# Mutating a nanobody against an antibiotic biosynthesis monooxygenase

The surface this nanobody covers consists mostly of β-strands, mixing charged, polar and hydrophobic side chains. It belongs to an antibiotic biosynthesis monooxygenase from a Gammaproteobacteria bacterium. All structures and binding effects described here are computed, and none is measured.

Target sequence: MAVVLTGYIKVSRSERRVIQQHLAQHIQNTRQEAGCLAFEVNQSAEDDCVFTVFECFKDQAAFESHQARVKVSLWGEISRNAERVYSIETRDAATSVKAL

Starting nanobody: QVQLVESGGGLVQAGGSLRLSCAASRRIGDRFAVAWFRQAPGKEREFVAKIQWRFGFPTYGDSVKGRFTISRDKGKNTVYLQMDSLKPEDTAVYYCAAHELRPYRIVTEEDYYWGQGTQVTVSS

Structure prediction before any mutation:
């Protein structure tokens, strides 16, 4: 079951530049994780303190490994105060949602 | 409790276009997302598109990327799905669904507020 995360982070104006400076390395580090299928982070054209996030991991274990690595990483430290507003779902062909 | 009502479904020829609407019974909060799902006969329900309410950031399923556009109008409390270049395989009941956005929590089917669905039929 793939894990798909969509949403955004919002950072303070004072933190915006340091987030921008470290974003490329964070993306590279995440894309190198064995279970990472997709990882995209883009600064919003409408609000430069907002960064859109799209993540896809092959399974829940890969997603949890990613979260554990980020928690102790430089990125985790510099982004610790970011507002995180996410939708996290499993992508499972066998999971059905009834229409009632 | 929010209620969602889909409209705009119908019959259309392949290559055509259709626009679905999803009206909410009360104001959708900035910490919500609204999604479209579809279910074709004999298939599991499939994710189509999702839009974050506050800033309008969209995401799409692979099968519709580039052909479908999700949007919202905060003033009308409504989400739209513009479906272009329709194919017979897009034939399905389309459902609007909303959920509260929460960090670090995997969304389950019970977290969604579901509409009743609208039928889209694409003839060849």
């Amino acid at each position: 079951m793939a894990v798909v995360l969509t949403g955004y982070i919002k950072v303070s104006r004072s933190e915006r530049r340091v987030i921008q400076q470290h974003l490329a390395q964070h993306i590279q580090n995440t894309r190198q994780e064995a279970g990472c299928l997709a990882f995209e982070v883009n600064q919003s054209a409408e609000d430069d303190c907002v960064f859109t996030v799209f993540e896809c991991f092959k399974d829940q274990a890969a997603f949890e490994s990613h979260q554990a690595r980020v928690k102790v990483s430089l990125w985790g430290e510099i982004s610790r105060n970011a507002e995180r507003v996410y939708s996290i779902e499993t992508r499972d062909a066998a999971t059905s949602v009834k229409a009632l | 409790q929010v209620q969602l009502v889909e409209s705009g479904g119908g019959l259309v020829q392949a290559g055509g276009s259709l626009r679905l609407s999803c009206a909410a019974s009360r104001r959708i909060g900035d910490r919500f997302a609204v999604a479209w799902f579809r279910q074709a006969p004999g298939k599991e329900r499939e994710f189509v598109a999702k839009i974050q309410w506050r800033f309008g950031f969209p995401t799409y399923g692979d099968s519709v990327k580039g052909r479908f556009t999700i949007s919202r109008d905060k003033g009308k409390n409504t989400v739209y799905l513009q479906m272009d270049s329709l194919k017979p395989e897009d034939t399905a009941v389309y459902y609007c669904a909303a959920h509260e956005l929460r960090p670090y929590r995997i969304v389950t089917e019970e977290d969604y507020y579901w509409g009743q669905g609208t039928q889209v039929t694409v003839s060849s």

Numbering is sequential along each chain and follows no antibody scheme. The binder's CDR2 lies over the target's T6 and Y8, while CDR3 follows the target strand running from E83 to R91. Every mutation is made in the binder, and each step is compared with the reference, the best design so far.

## Step 1: H99T and Y104H

Q: In CDR3, H99 rests against the target's S87 and hydrogen-bonds to it, while Y104 hydrogen-bonds to the target's R84. What do threonine and histidine do in their places?

A: The pair comes out behind in the prediction, with no reliable binding arrangement. The shorter side chains may fall short of their partners, but neither can be blamed individually.

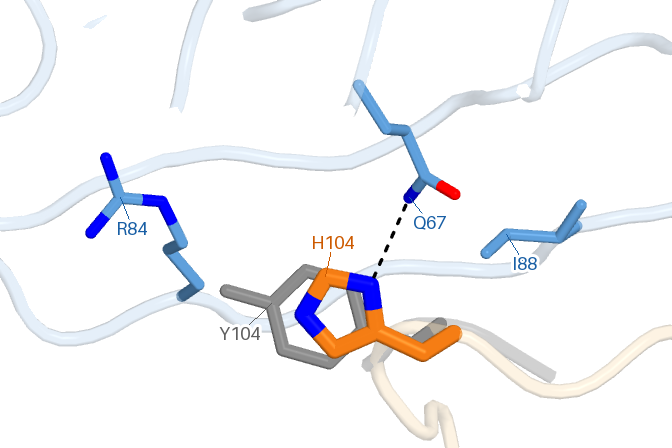
Y104H beside the target's Q67, R84 and I88, with the old side chain gray, the new one orange and target residues blue. In every panel, a dashed line is a polar contact in that particular model; only those that persist from model to model count as bonds in the text.

## Step 2: I106T

Q: I106 in CDR3 nestles against the target's Q60, I88, E89 and T90. How does threonine fare there?

A: It falls behind, and the model cannot place the binder with confidence. Threonine keeps the branched shape but is smaller and more polar, which may cost packing that the starting design needs.

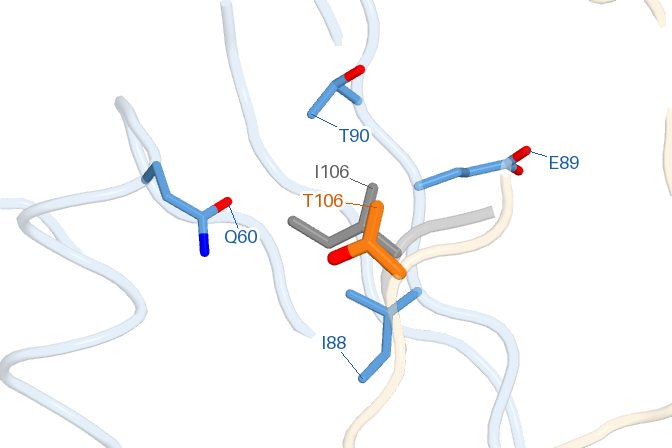
I106T with the target's Q60, I88, E89 and T90.

## Step 3: I106A

Q: What if the same isoleucine, against the target's Q60 and I88 to T90, becomes alanine?

A: The prediction again puts the variant behind, with its placement uncertain. Alanine adds no polar group, so lost bulk is the simpler explanation for both results in this background.

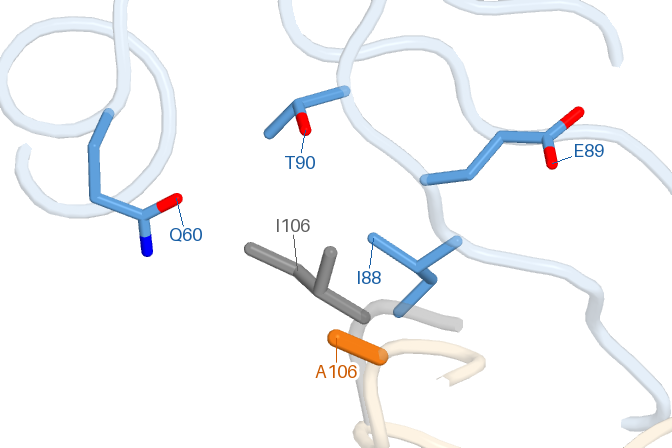
I106A with the target's Q60, I88, E89 and T90.

## Step 4: L101P and I106T

Q: L101 in CDR3 lies along the target's V85, Y86 and S87, and I106 meets its Q60 and I88 to T90. What follows from combining proline at 101 with threonine at 106?

A: This pair comes out ahead in the prediction and becomes the reference. P101 keeps the target's V85 and Y86, and T106 keeps I88 to T90. The binder's R31 gains contact with the target's V85, and its K50 trades a hydrogen bond to the target's S87 for one to T6.

Since I106T alone falls behind, the proline appears to make the difference, perhaps by stiffening CDR3 in a suitable shape. L101P is not tested alone, so the two may also cooperate.

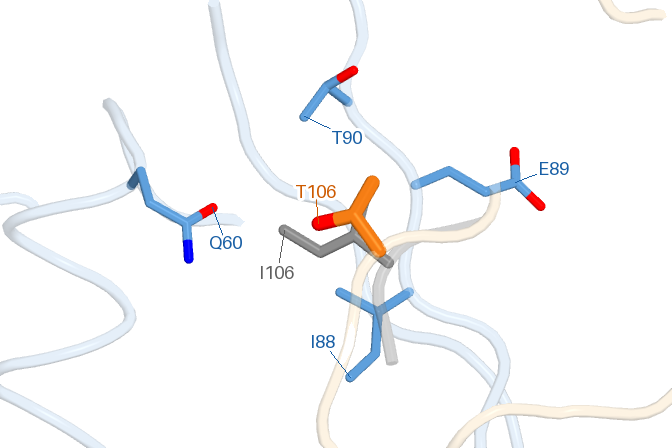
I106T with the target's Q60, I88, E89 and T90.

## Step 5: R54F

Q: R54 in CDR2 forms a salt bridge with the target's E83 but sits near the like charge of the target's K10. What is the net effect of phenylalanine?

A: The variant lands far behind, and no dependable complex emerges. An uncharged ring removes repulsion and attraction alike, and the salt bridge probably matters more.

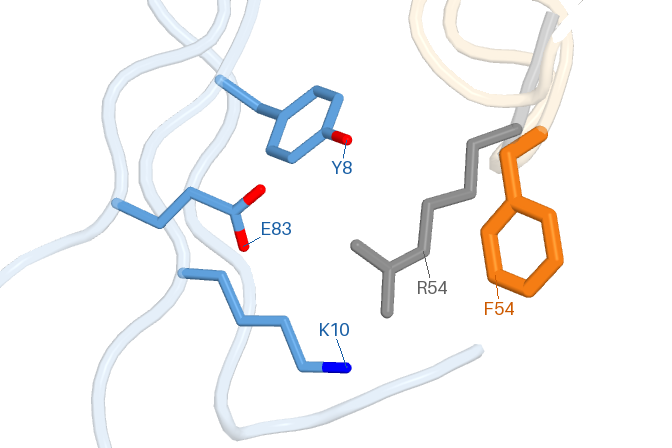
R54F with the target's Y8, K10 and E83.

## Step 6: F55I

Q: F55 in CDR2 leans on the target's Y8 and V50. How does isoleucine compare?

A: The two are about level in the prediction, so F55 stays. I55 keeps the target's Y8 but loses V50, and the binder's K50 moves its hydrogen bond from the target's T6 back to S87. A hydrophobic side chain seems sufficient, even without a ring.

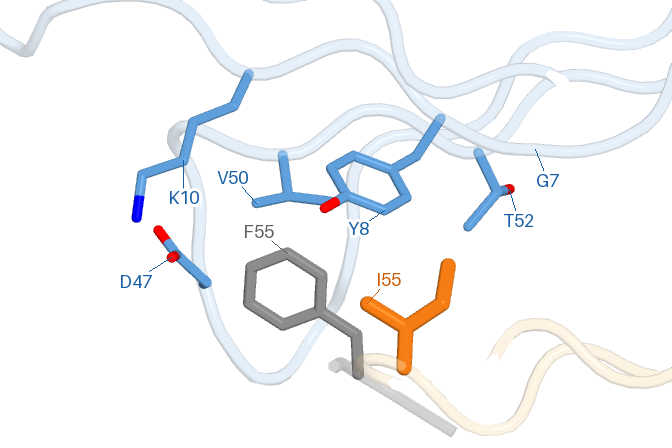
F55I with the target's G7, Y8, K10, D47, V50 and T52.

## Step 7: R31S and F57I

Q: R31 in CDR1 touches the target's V85, and F57 in CDR2 covers its Y8, V50 and T52. What happens with serine and isoleucine?

A: Together they come out behind, leaving the binder's position in doubt. Both side chains shrink, so lost coverage is plausible, though their effects cannot be separated.

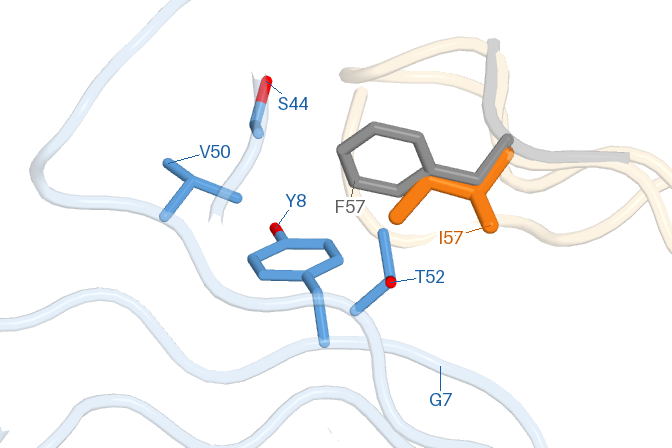
F57I, laid onto the earlier design's pose, with the target's G7, Y8, S44, V50 and T52.

## Step 8: T59W

Q: T59 in CDR2 touches only the target's T6. What does the much larger tryptophan do?

A: It comes out far ahead in the prediction and joins the reference. W59 spreads over the target's T6, G7, F54 and L100 and hydrogen-bonds to the backbone of its V53. The binder's K50 and P101 also regain the target's S87. The indole probably fills space that threonine leaves empty, burying hydrophobic surface while its NH finds a partner.

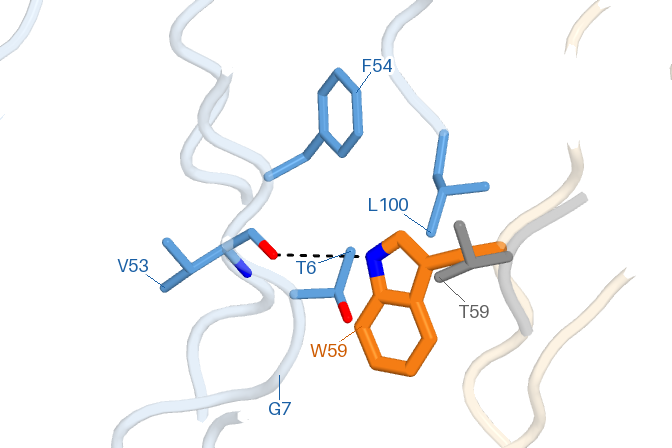
T59W with the target's T6, G7, V53, F54 and L100.

## Step 9: P101V

Q: P101 now sits against the target's V85, Y86 and S87. How does the similarly sized valine perform?

A: The prediction places it far behind. V101 keeps the target's V85 and Y86 but not S87. The binder's T106 gains the target's I88, while its R31 loses V85 and its P103 loses Y86. Because the bulkier leucine also belongs to a poorer design, proline's backbone constraint is a likelier asset than its size.

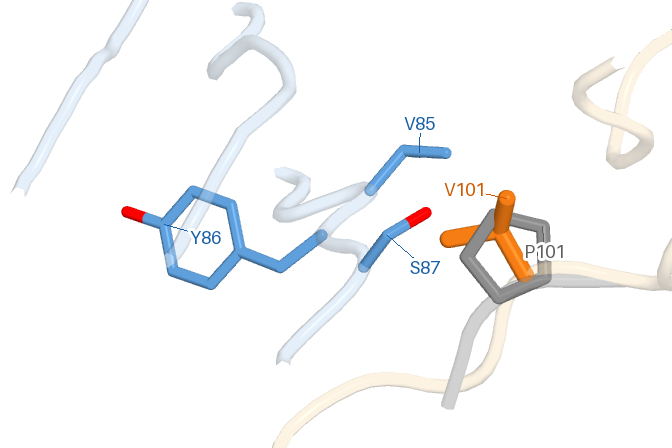
P101V with the target's V85, Y86 and S87.

## Step 10: R31Y

Q: In the present reference, R31 makes a salt bridge with the target's E83 and touches its V85. What does tyrosine change?

A: This variant finishes far behind. Y31 keeps the target's V85 and hydrogen-bonds to E83. The binder's R102 gains backbone hydrogen bonds to the target's Y86 and S87, but its K50, H99 and P101 each lose a contact with S87. A neutral hydrogen bond may be a poor substitute for the charge pair, and the shifted contacts may add to the cost.

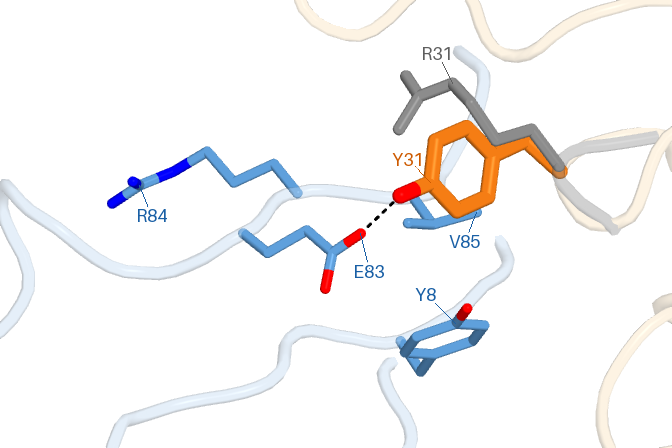
R31Y with the target's Y8, E83, R84 and V85.

## Step 11: F55H

Q: What does histidine do in place of F55, against the target's Y8 and V50?

A: Histidine comes out behind in the prediction. It keeps the target's Y8 and loses V50, just as isoleucine does without penalty. The contacts therefore do not explain the difference, and histidine's polarity is the more likely cause.

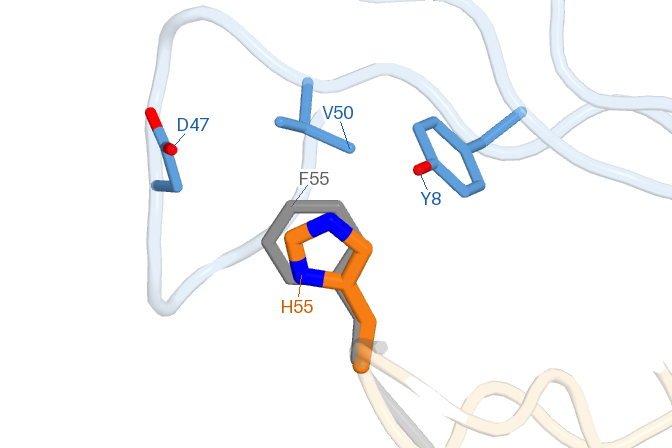
F55H with the target's Y8, D47 and V50.

## Step 12: K50S

Q: K50 in CDR2 hydrogen-bonds to the target's T6 and S87 and forms a salt bridge with its E89. What is the effect of serine?

A: Serine comes out ahead and is carried into the reference. S50 only grazes the target's T6. The binder's T106 gains the target's I88, while its H99 and P103 lose packing against S87 and Y86, respectively. These contacts do not explain the gain. Possibly the cost of stripping water from lysine and confining it near the binder's W59 exceeds what its bonds repay.

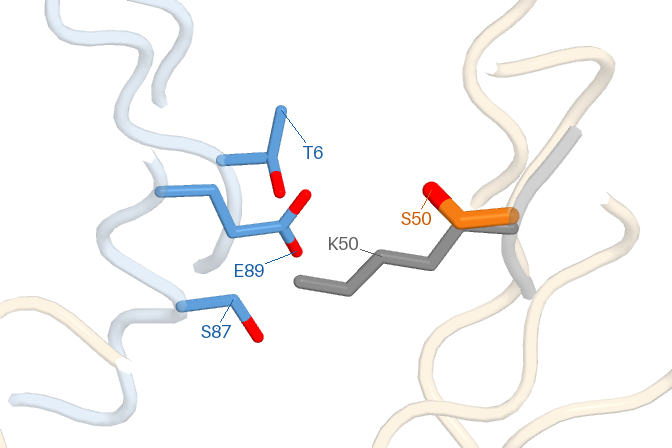
K50S with the target's T6, S87 and E89.

## Step 13: Y112L

Q: Y112 in CDR3 hydrogen-bonds to the target's E89. How does leucine, with no hydroxyl, compare?

A: The prediction hardly moves, and Y112 is kept. L112 has no lasting contact with the target, while the binder's D62 picks up the target's S96. The hydrogen bond seems to contribute little overall.

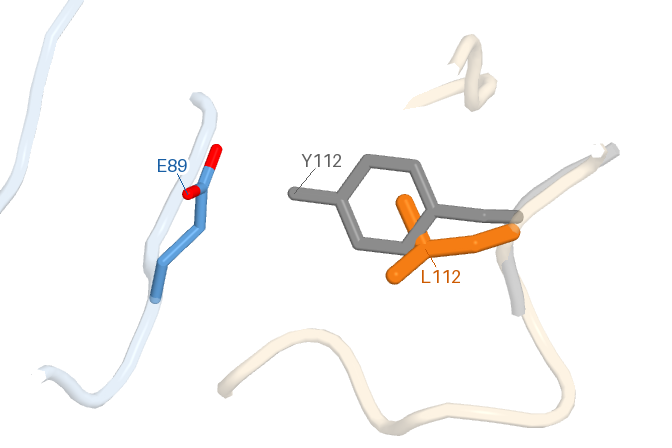
Y112L with the target's E89.

## Step 14: F55Q and P103M

Q: F55 rests on the target's Y8 and V50, while P103 in CDR3 just brushes its R84 and I88. What do glutamine and methionine bring?

A: The pair ends up far behind in the prediction. Q55 keeps only the target's Y8, and M103 settles against its R84. The binder's W59 loses the target's F54, and its P101 loses S87. Polarity at 55 would fit the histidine result, but removing a proline could also loosen CDR3.

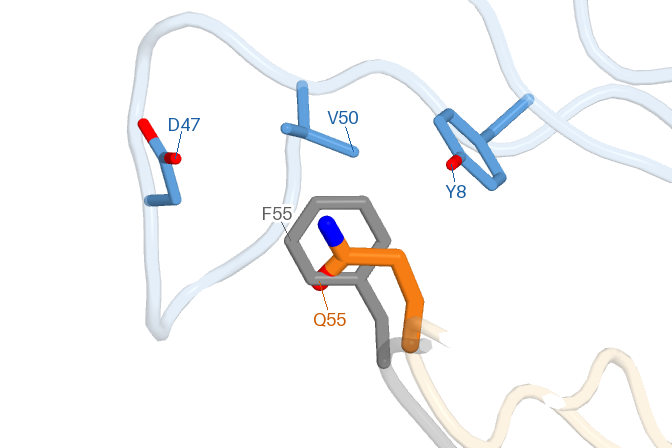
F55Q with the target's Y8, D47 and V50.

## Step 15: T106I and V107I

Q: T106 touches the target's I88 and E89. V107 shares a backbone hydrogen bond with the target's I88 and lies against E89. What does isoleucine at both positions do?

A: The result is roughly a tie, and the reference stands. I106 reaches further, adding the target's V3, Q60 and T90, and I107 preserves valine's interactions. The binder's P101 loses the target's S87. Extra bulk at 106, useful in the starting design, seems to matter less in this background.

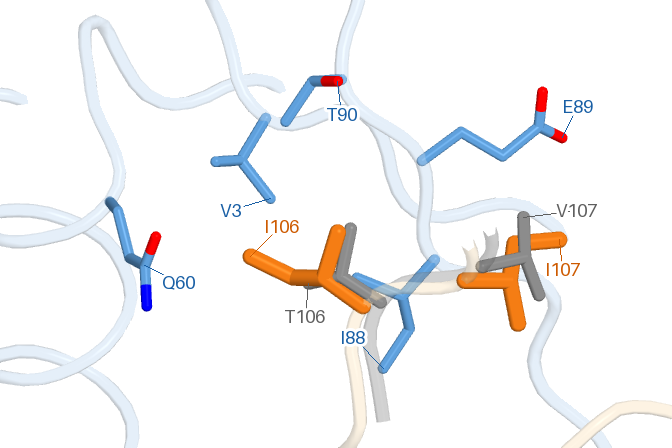
T106I and V107I with the target's V3, Q60, I88, E89 and T90.

## Step 16: Y104S

Q: Y104 now only skims the target's Q67, R84 and I88. What happens when it becomes serine?

A: Predicted binding is about the same, so Y104 remains. S104 stays in faint contact with the target's Q67 and I88, suggesting that the ring does little here.

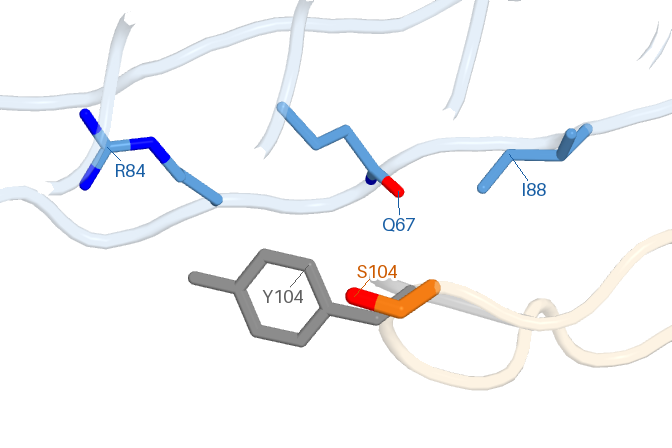
Y104S with the target's Q67, R84 and I88.

## Step 17: P58I and V107Y

Q: P58 in CDR2 sits against the target's L100, and V107 meets the backbone of its I88 and touches its E89. How do isoleucine and tyrosine fare?

A: They come out behind in the prediction. I58 only grazes the target's A99 and L100, and Y107 keeps the backbone bond but loses E89. CDR3 gains contacts with the target's Q67, R84 and V85. However, the binder's R54 loses its hydrogen bond to the target's Y8, its W59 loses F54, and its D62 loses K98. CDR2 may be seated less well, through either mutation.

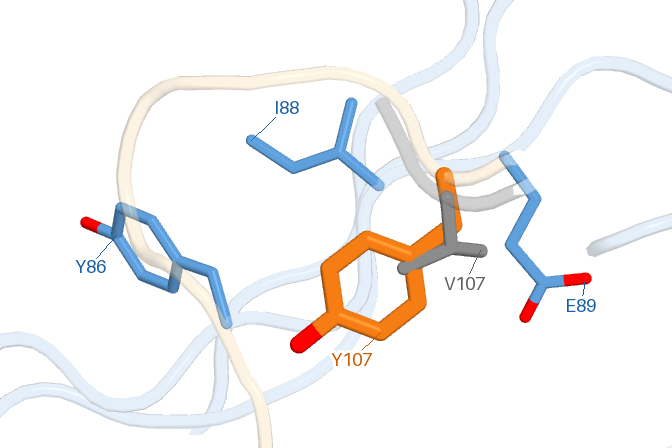
V107Y with the target's Y86, I88 and E89.

## Step 18: Y104A

Q: What if Y104, lightly touching the target's Q67, R84 and I88, is cut back to alanine?

A: The variant draws level with the reference and is not adopted. A104 brushes the target's Q67 and I88, and the binder's V107 loses its packing against the target's E89. As with serine, the large side chain appears dispensable.

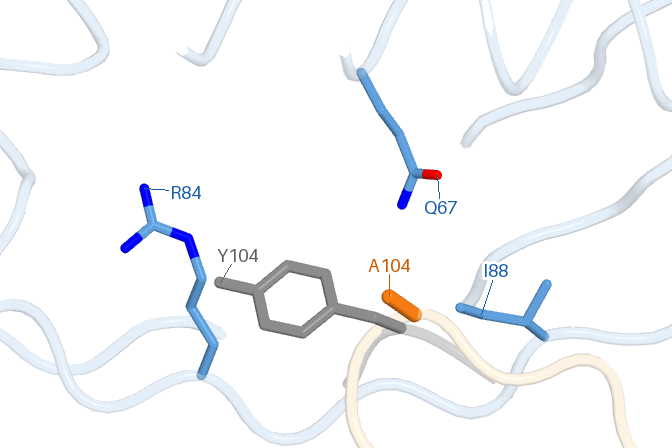
Y104A with the target's Q67, R84 and I88.

## The resulting design

The best design carries K50S, T59W, L101P and I106T. It comes out far ahead of the start in the prediction, with a confidently modelled interface.

Final nanobody: QVQLVESGGGLVQAGGSLRLSCAASRRIGDRFAVAWFRQAPGKEREFVASIQWRFGFPWYGDSVKGRFTISRDKGKNTVYLQMDSLKPEDTAVYYCAAHEPRPYRTVTEEDYYWGQGTQVTVSS

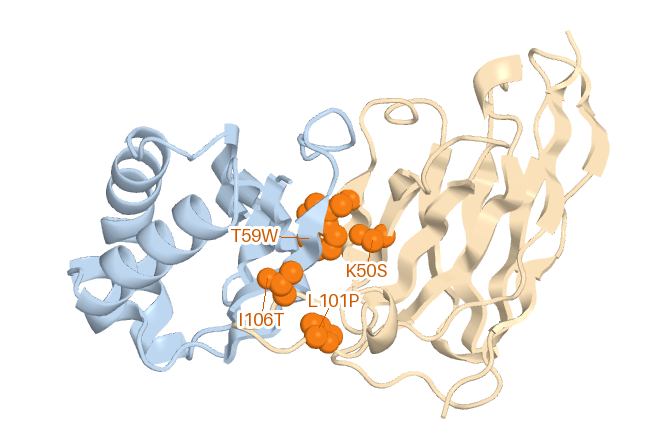
The whole final complex, with the target pale blue, the binder pale orange and the side chains that differ from the start as orange spheres.

## What this target wants from a binder

The predictions favor a hydrophobic CDR2. Tryptophan at binder position 59, covering the target's T6, G7 and F54, gives the largest gain from a single mutation. Position 55 suits phenylalanine or isoleucine against the target's Y8, and F57 lies on the same patch, although it is never changed alone. At 50, a small serine is preferred to lysine despite the lost salt bridge.

Near the target's E83, the predictions favor arginine at binder positions 31 and 54. In CDR3 they favor proline at 101, against the target's Y86 and S87, while the backbone of 107 bonds to the target's I88. Threonine at 106 is accepted alongside that proline, and positions 104 and 112 tolerate smaller side chains in the improved design.

The changes to avoid, by these predictions, are aromatic replacements for R31 or R54, polar residues at 55, valine in place of P101, and shrinking I106 while 101 is still leucine.